The target is a DUF4251 domain-containing protein from Salinimicrobium.

Target sequence: MKRRFLLLFLALIFVACGSSNRTSEASAEYRQMLEKVQNLDFKIENDWADPAKYSRVNLIGNPNHITFEEDNVEVFLPFFGERQFGGGYGSSGAIEYEGPLKDLEIEEKPGKNQVRIFFRGNNESENMDFRIIVFANGNTNTSVTSSQRDQISYDGQIVKKDPE

Starting minibinder sequence: SPVEFQKRLREATQSILREFGMGALTEKEFARIYYAALGYAPSPTEAAFQDLYDELQKYRERFGLSEEQIEEIAQRIREAAEQ

Co-folded model of the target and the binder:
């Protein structure tokens, strides 16, 4: 005479499974994105630049990227805005860096379905901070601050790196 | 539209550079020049023009260009950015 307890036990399983499935699907998308980020095996390409003082600029069809390779990063981002030292003193208007991921921080925000990446880059004349928000669907927002430029941000997405 | 303007400016920039024998620029090298031209359009200041000129100057010796030719390239790209 234990069939009544079996039916109650099955009902509890169905409720838990239903709730678990929704949480698992959201977690799976987030975890897939998180795995790519933690492995630093991805590239960001941006569709928009959002300057501090000017209208957004469409970047589709034009080269720009943040490419992660193990301990290093290559950054090539167009810049639209003002520079503190003006023309003639800068090597390029673009934000460029190729070197180690200095002060790398990866902060998981699972409650927001986000991962936040911070790193620094520098060259002879400029220190730059890179702050990246990666959303579960692979969309990104990148903010760049520098001692020598207006702040600028970019909207893009994670893409596969080019084959060798 | 802004997208249509950007396409026309890109095409004009490329055409001008080819006319002066600069067709062998890499995609990244061309992009640096084009981005300087594109940055000039919404804020047509002397500082923004100087950025375009300085970018072009990097290629003067490589392509055998005179100072006068660099200035002509810069002026024609500026005119394209102003429509």
């Amino acid at each position: 005479m234990k069939r009544r307890f079996l039916l109650l036990f099955l009902a509890l399983i169905f409720v838990a499974c239903g709730s678990s499935n929704r949480t698992s699907e959201a977690s799976a998308e987030y975890r897939q994105m998180l795995e790519k980020v933690q492995n630093l095996d991805f590239k960001i390409e941006n569709d928009w630049a959002d300057p501090a003082k000017y209208s957004r600029v469409n970047l589709i069809g034009n080269p720009n990227h943040i490419t992660f390779e193990e301990d290093n990063v290559e950054v090539f981002l167009p810049f639209f805005g003002e520079r503190q030292f003006g023309g003639g003193y800068g090597s390029s208007g673009a934000i460029e860096y190729e070197g180690p991921l200095k002060d790398l921080e990866i902060e998981e925000k699972p409650g927001k379905n986000q991962v936040r990446i911070f790193f620094r880059g520098n060259n002879e004349s400029e220190n730059m901070d890179f702050r990246i928000i990666v959303f579960a669907n692979g969309n990104t927002n990148t903010s760049v601050t520098s001692s020598q430029r207006d702040q600028i941000s970019y909207d893009g997405q994670i893409v596969k790196k080019d084959p060798e | 539209s802004p997208v249509e303007f950007q396409k026309r400016l890109r095409e004009a920039t490329q055409s001008i550079l080819r006319e002066f024998g600069m067709g062998a620029l890499t995609e990244k090298e061309f992009a640096r020049i084009y981005y300087a031209a594109l940055g000039y359009a919404p804020s047509p200041t002397e500082a923004a023009f100087q950025d375009l000129y300085d970018e072009l100057q990097k290629y003067r010796e490589r392509f055998g260009l005179s100072e006068e030719q660099i200035e002509e390239i810069a002026q024609r790209i500026r005119e394209a950015a102003e429509q």

Every structure and binding effect described here is predicted by computer, not measured.

## Variant 1: Asp51 to Ala

In helix 3 of the binder, Asp51 forms a salt bridge with the target's Arg83. What happens when it is trimmed to Ala?

Affinity is expected to stay about the same, so the starting design remains the running best. Ala51 makes no lasting contact with the target. The salt bridge seems to contribute little, perhaps because water solvates the separate charges about as well as they stabilize each other.

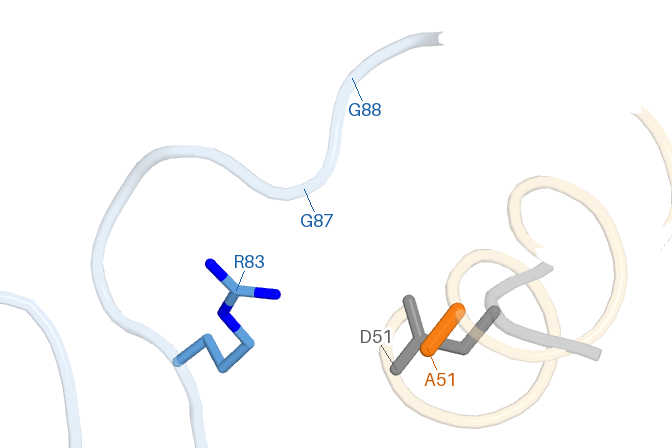
Binder Asp51 to Ala, with the old side chain in gray, the new one in orange, and target Arg83, Gly87 and Gly88 in blue. The close-ups each come from a single predicted structure, whose polar contacts are dashed; the description keeps to bonds found in a majority of the models.

## Variant 2: Arg32 to Tyr

The binder's Arg32, in helix 2, lies against target Phe76 and pairs with the charge of target Glu96. How does Tyr fare here?

This edit is expected to reduce affinity greatly and is dropped. The binder cannot be placed reliably, so the contacts of Tyr32 are unknown. Arg probably suits this spot by offering both a flexible packing surface and a positive tip, which a neutral ring cannot match.

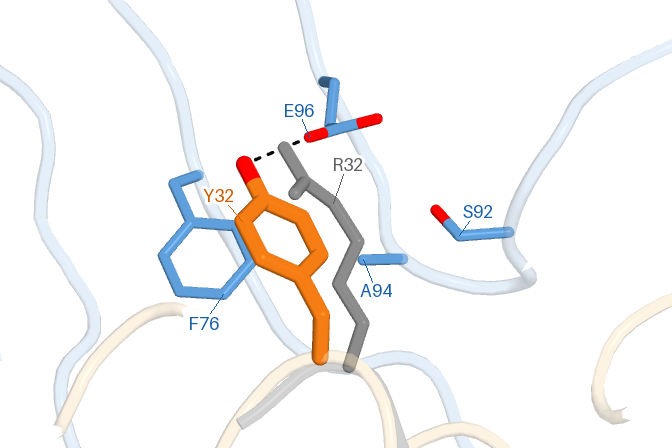
Binder Arg32 to Tyr, shown with target Phe76, Ser92, Ala94 and Glu96.

## Variant 3: Asp54 to Thr

Asp54, in the binder's helix 3, only grazes target Gly87 and Gly88. Does a change to uncharged Thr matter?

Little change in affinity is expected, and Asp54 stays. Thr54 brushes Gly90 and Ser91 on the same target loop. Neither side chain engages firmly, which may explain the indifference.

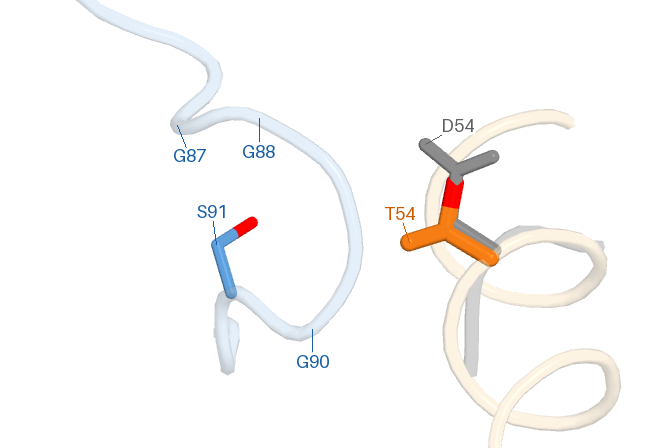
Binder Asp54 to Thr near target Gly87, Gly88, Gly90 and Ser91.

## Variant 4: Gln6 to Arg

From helix 1, the binder's Gln6 lightly touches target Val57 and Asn58. What does the longer, positively charged Arg do?

Arg is expected to reduce affinity sharply, so it is not carried forward. No dependable binding pose emerges, leaving no contacts to explain the loss. The extra length or charge may be hard to accommodate beside this target loop.

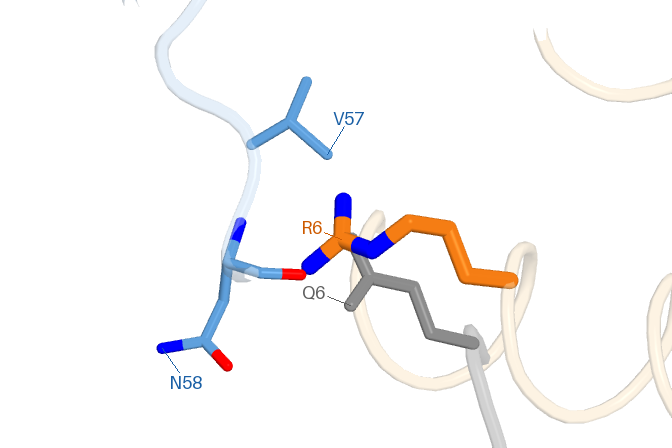
Binder Gln6 to Arg, shown with target Val57 and Asn58.

## Variant 5: Asp51 to Gly

Changing the binder's Asp51 to Gly removes the whole side chain that pairs with target Arg83. How does the design respond?

Predicted affinity is essentially unchanged, and the running best keeps Asp51. Gly51 makes only glancing contact with target Ser91. Together with the Ala variant, this suggests that the salt bridge is dispensable, even when its replacement is a poor helix former.

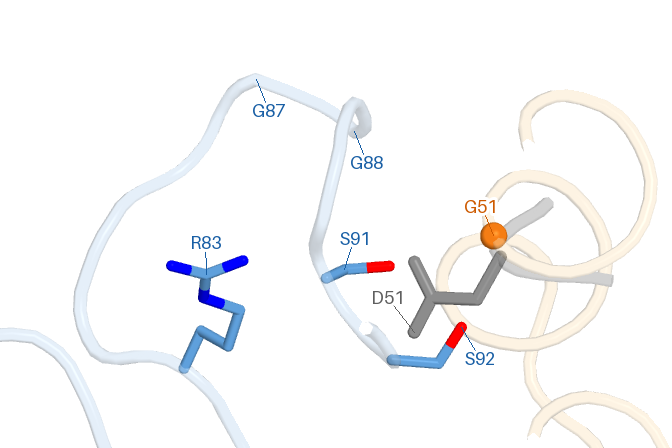
Binder Asp51 to Gly, with target residues including Arg83, Ser91 and Ser92.

## Variant 6: Gln6 to Tyr

The binder's Gln6 sits just within reach of target Val57 and Asn58. What if it becomes an aromatic Tyr?

A large reduction in affinity is expected, and Gln6 is retained. Tyr6 does rest against target Val57, so its contacts do not account for the result. Since Arg also fares badly, this position may have little tolerance for larger side chains.

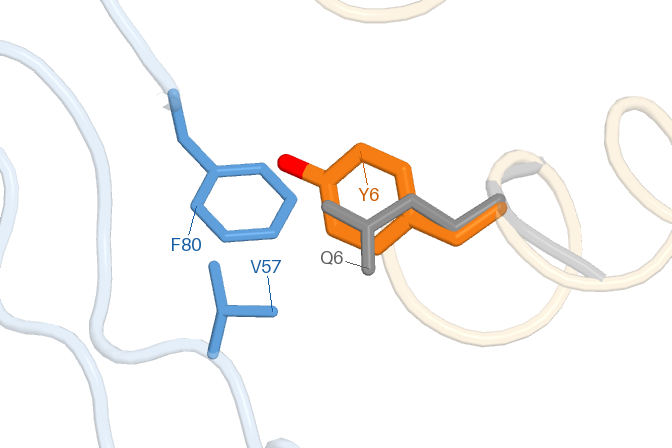
Binder Gln6 to Tyr near target Val57 and Phe80, with the old binder laid onto the new pose.

## Variant 7: Ala36 to Ile and Pro42 to Met

Neither Ala36 nor Pro42, both in the binder's helix 2, consistently touches the target. What follows from changing Ala36 to Ile and Pro42 to Met together?

The pair is expected to enhance affinity greatly, and this variant becomes the running best. Met42 nestles against target Tyr54, Val57 and Phe80. Ile36 meets target Ser92 and Gly93, and the binder's Tyr35 now reaches that glycine too.

Flexible, nonpolar Met plausibly helps by covering a hydrophobic patch, and removing Pro may also relax the helix. This variant alone cannot divide the credit between the edits.

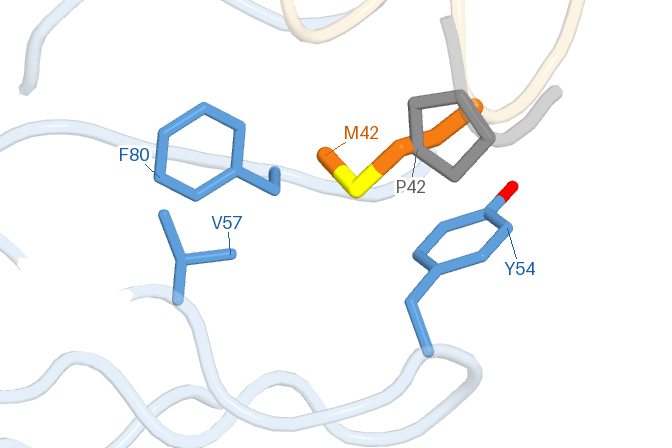
Binder Pro42 to Met with target Tyr54, Val57 and Phe80.

## Variant 8: Lys28 to Leu and Gly39 to Gln

In the binder's helix 2, Lys28 forms a salt bridge with target Glu74 and leans on target Phe76, while binder Gly39 skims target Phe80. What is the combined effect of Lys28 to Leu and Gly39 to Gln?

These edits are expected to reduce affinity, and neither is kept. Leu28 still touches target Phe76 but loses the salt bridge. Gln39 meets target Phe80 and hydrogen bonds to the backbone of target Gly81. Elsewhere, binder Ala31 loses contact with target Phe76, and binder Tyr35 with target Gly93. The lost charge pair and looser packing may outweigh the gains, though neither edit can be blamed alone.

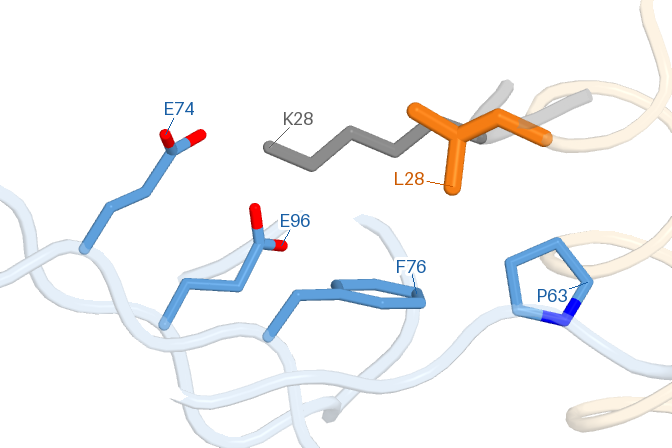
Binder Lys28 to Leu with target Pro63, Glu74, Phe76 and Glu96.

## Variant 9: Ser43 to Thr

In the running best, the binder's loop residue Ser43 rests on target Tyr54 and hydrogen bonds to it. Does the extra methyl group of Thr make a difference?

Affinity is expected to hold roughly steady, so Ser43 stays. Thr43 keeps the hydrogen bond but not the close packing. The hydroxyl common to both residues may be enough here.

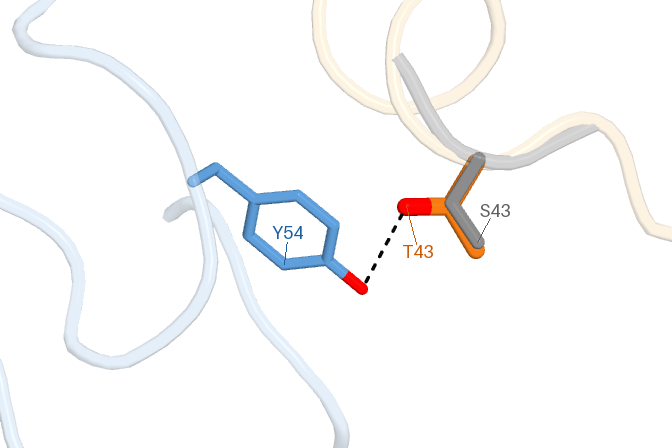
Binder Ser43 to Thr beside target Tyr54.

## Variant 10: Ile36 to Ala

The binder's Ile36 lies against target Ser92 and Gly93. What happens if it returns to Ala while binder Met42 remains?

No appreciable change in affinity is expected, and the running best keeps Ile36. Ala36 has no stable target contact, and binder Tyr35 no longer reaches target Gly93, so those contacts appear to add little. Because this variant differs from the starting design only by Pro42 to Met, it points to Met42 as the main source of the gain in variant 7.

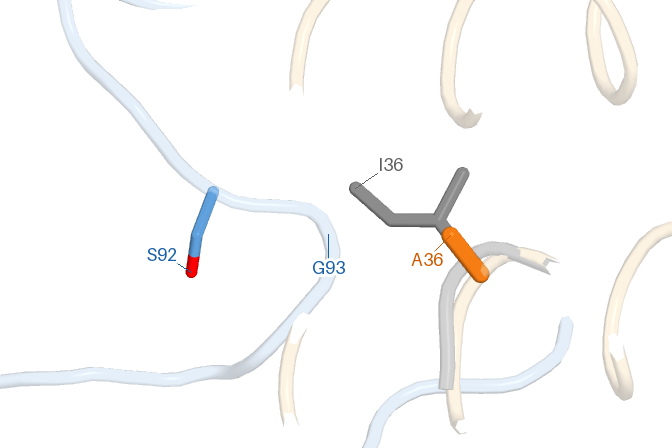
Binder Ile36 to Ala near target Ser92 and Gly93.

## Variant 11: Ile36 to Asp

What if the binder's Ile36, in contact with target Ser92 and Gly93, becomes a negatively charged Asp?

Asp is expected to reduce affinity and is set aside. It just grazes target Gly93, and binder Tyr35 again loses that glycine. Ala gives up similar packing without a penalty, so the likelier cause is the carboxylate, which is costly to shield from water without a partner.

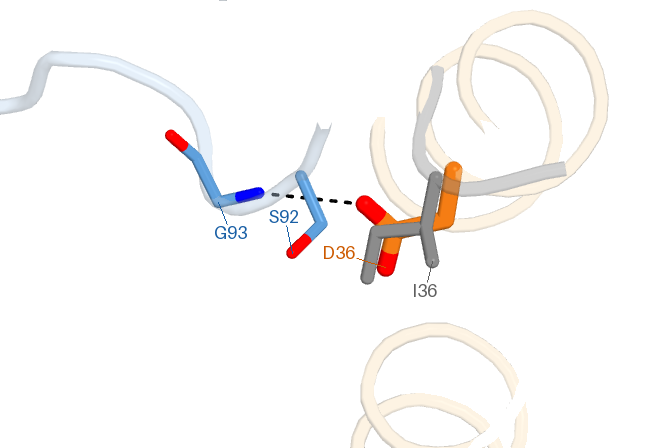
Binder Ile36 to Asp near target Ser92 and Gly93.

## Variant 12: Arg10 to Lys

Arg10, in the binder's helix 1, hydrogen bonds to target Asn62. How does Lys, with the same charge, compare?

The swap is expected to enhance affinity, and Lys10 joins the running best. It keeps the bond to target Asn62 and also bonds to the backbone of target Gly61. Its compact amino group probably fits this loop better than the broad, flat tip of Arg.

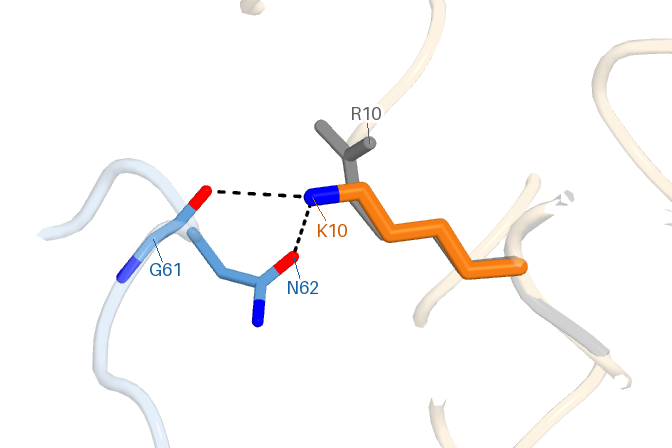
Binder Arg10 to Lys with target Gly61 and Asn62.

## Variant 13: Gln6 to Ile and Met42 to Phe

In the running best, binder Gln6 hydrogen bonds to the backbone of target Asn58, and binder Met42 covers target Tyr54, Val57 and Phe80. What comes of Gln6 to Ile together with Met42 to Phe?

Expected affinity falls steeply, and both edits are discarded. The binder shifts its pose, with Ile6 against target Val57 and Phe80, and Phe42 against target Tyr54, Phe80 and Gly81. Binder Tyr35 trades target Gly93 for Ala94, and binder Ser43 gains packing and a backbone hydrogen bond at target Arg83. Meanwhile, binder Lys10 loses its bond to target Asn62, and binder Ile36 leaves target Ser92.

The side chain of Ile cannot hydrogen bond, and Phe is stiffer than Met, so either could unsettle the fit. Their effects are not separated, although the other Gln6 replacements also fare poorly.

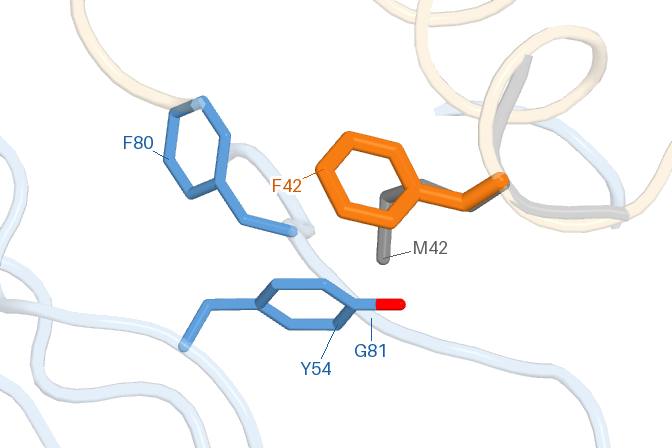
Binder Met42 to Phe near target Tyr54, Phe80 and Gly81, with the old binder laid onto the new pose.

## Variant 14: Gly39 to Phe

With no side chain, Gly39 in the binder's helix 2 scarcely reaches target Phe80. What does a bulky Phe do there?

An enhancement in affinity is expected, making this the new running best. Phe39 settles against target Tyr54, Phe80 and Gly81. Target Ser91 also gains packing from binder Arg32 and a hydrogen bond from binder Glu55. The ring likely fills open space beside the target's aromatic residues, and replacing Gly may steady the helix.

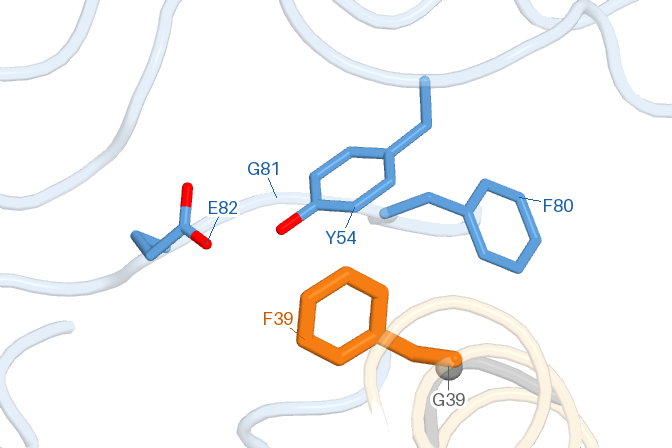
Binder Gly39 to Phe with target Tyr54, Phe80, Gly81 and Glu82.

## Variant 15: Ser1 to Asp and Tyr34 to Phe

Ser1, at the binder's N terminus, makes no persistent target contact, and binder Tyr34 in helix 2 now only brushes target Asn62. Do Ser1 to Asp and Tyr34 to Phe alter anything?

Together they are expected to leave affinity much as it is, and neither is adopted. Asp1 remains without a target partner, while Phe34 touches target Asn62 just as lightly. The added charge and the missing hydroxyl both seem peripheral.

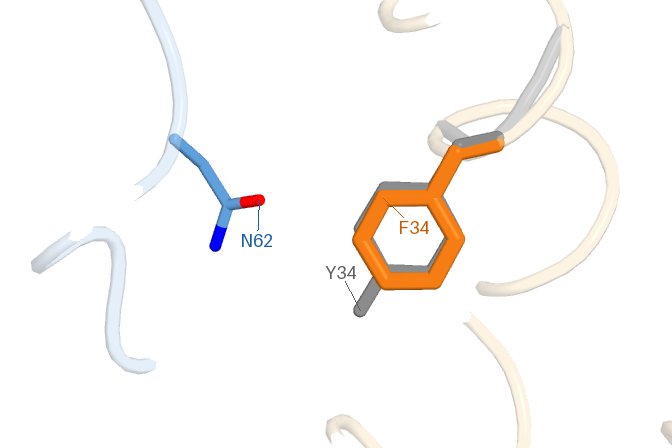
Binder Tyr34 to Phe beside target Asn62.

## Variant 16: Glu27 to Gln

Glu27, in the binder's helix 2, rests against target Pro63. What is the effect of Gln, similar in shape but neutral?

Predicted affinity hardly moves, so Glu27 remains. Gln27 touches target Pro63 only faintly, suggesting that neither the charge nor this packing matters much.

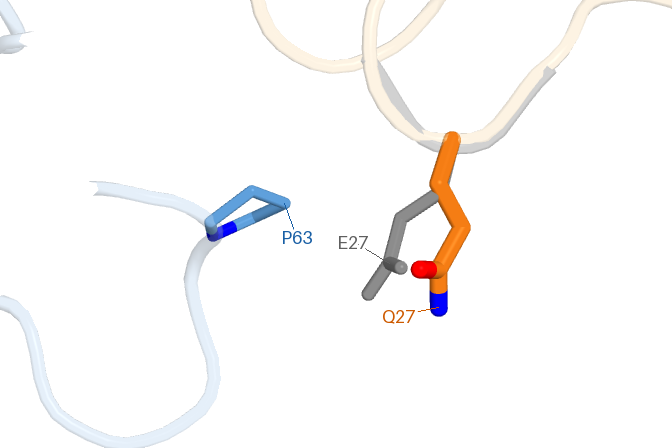
Binder Glu27 to Gln beside target Pro63.

## Variant 17: Glu27 to Phe

What if the binder's Glu27 becomes Phe, changing its contact with target Pro63 from an acidic side chain to an aromatic one?

Affinity is again expected to be about the same, and the running best stands. Phe27 lies against target Pro63. Aromatic rings often pair well with proline, but the similar results for Glu, Gln and Phe suggest a permissive position.

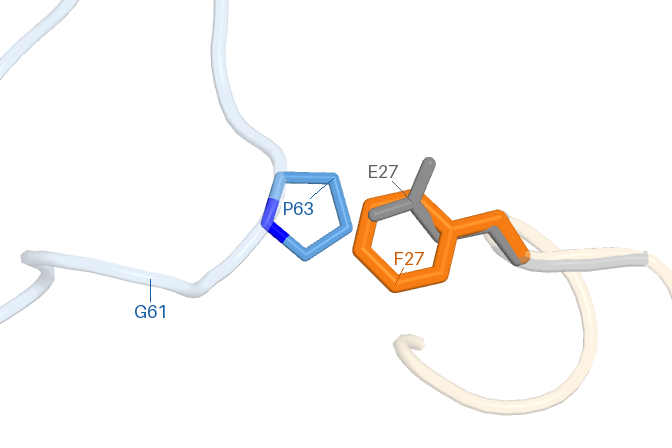
Binder Glu27 to Phe with target Gly61 and Pro63.

## What the predictions favor

The best design overall is variant 14, which carries Arg10 to Lys, Ala36 to Ile, Gly39 to Phe and Pro42 to Met. These edits together are expected to enhance affinity greatly over the starting design, and the interface is modelled with confidence.

Final sequence: SPVEFQKRLKEATQSILREFGMGALTEKEFARIYYIALFYAMSPTEAAFQDLYDELQKYRERFGLSEEQIEEIAQRIREAAEQ

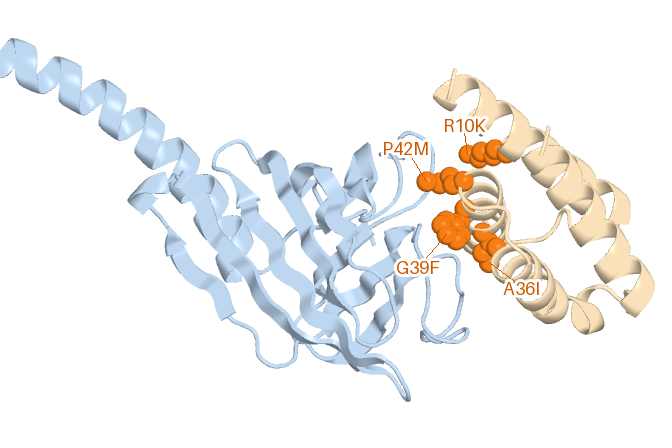
The whole final complex, with the target in pale blue, the binder in pale orange and the side chains that differ from the start as orange spheres.

The predictions favor an interface carried by the binder's helix 2, with Met42 and Phe39 supplying nonpolar bulk to the patch formed by target Tyr54, Val57 and Phe80. Binder Ala31 and Tyr35 sit against target Phe76, though neither is tested by an edit. Long, positive side chains appear to suit binder positions 32 and 28, opposite target Glu96 and Glu74, with weaker evidence for Lys28. In helix 1, the favored residues are Lys10, for the target's Gly61 and Asn62, and Gln6 beside target Asn58.

Binder positions 1, 27, 34, 43, 51 and 54 tolerate the edits tried, and position 36 accepts Ala or Ile. The predictions argue against Asp at binder position 36, against exchanging Arg32 for Tyr, and against larger side chains such as Arg or Tyr in place of Gln6.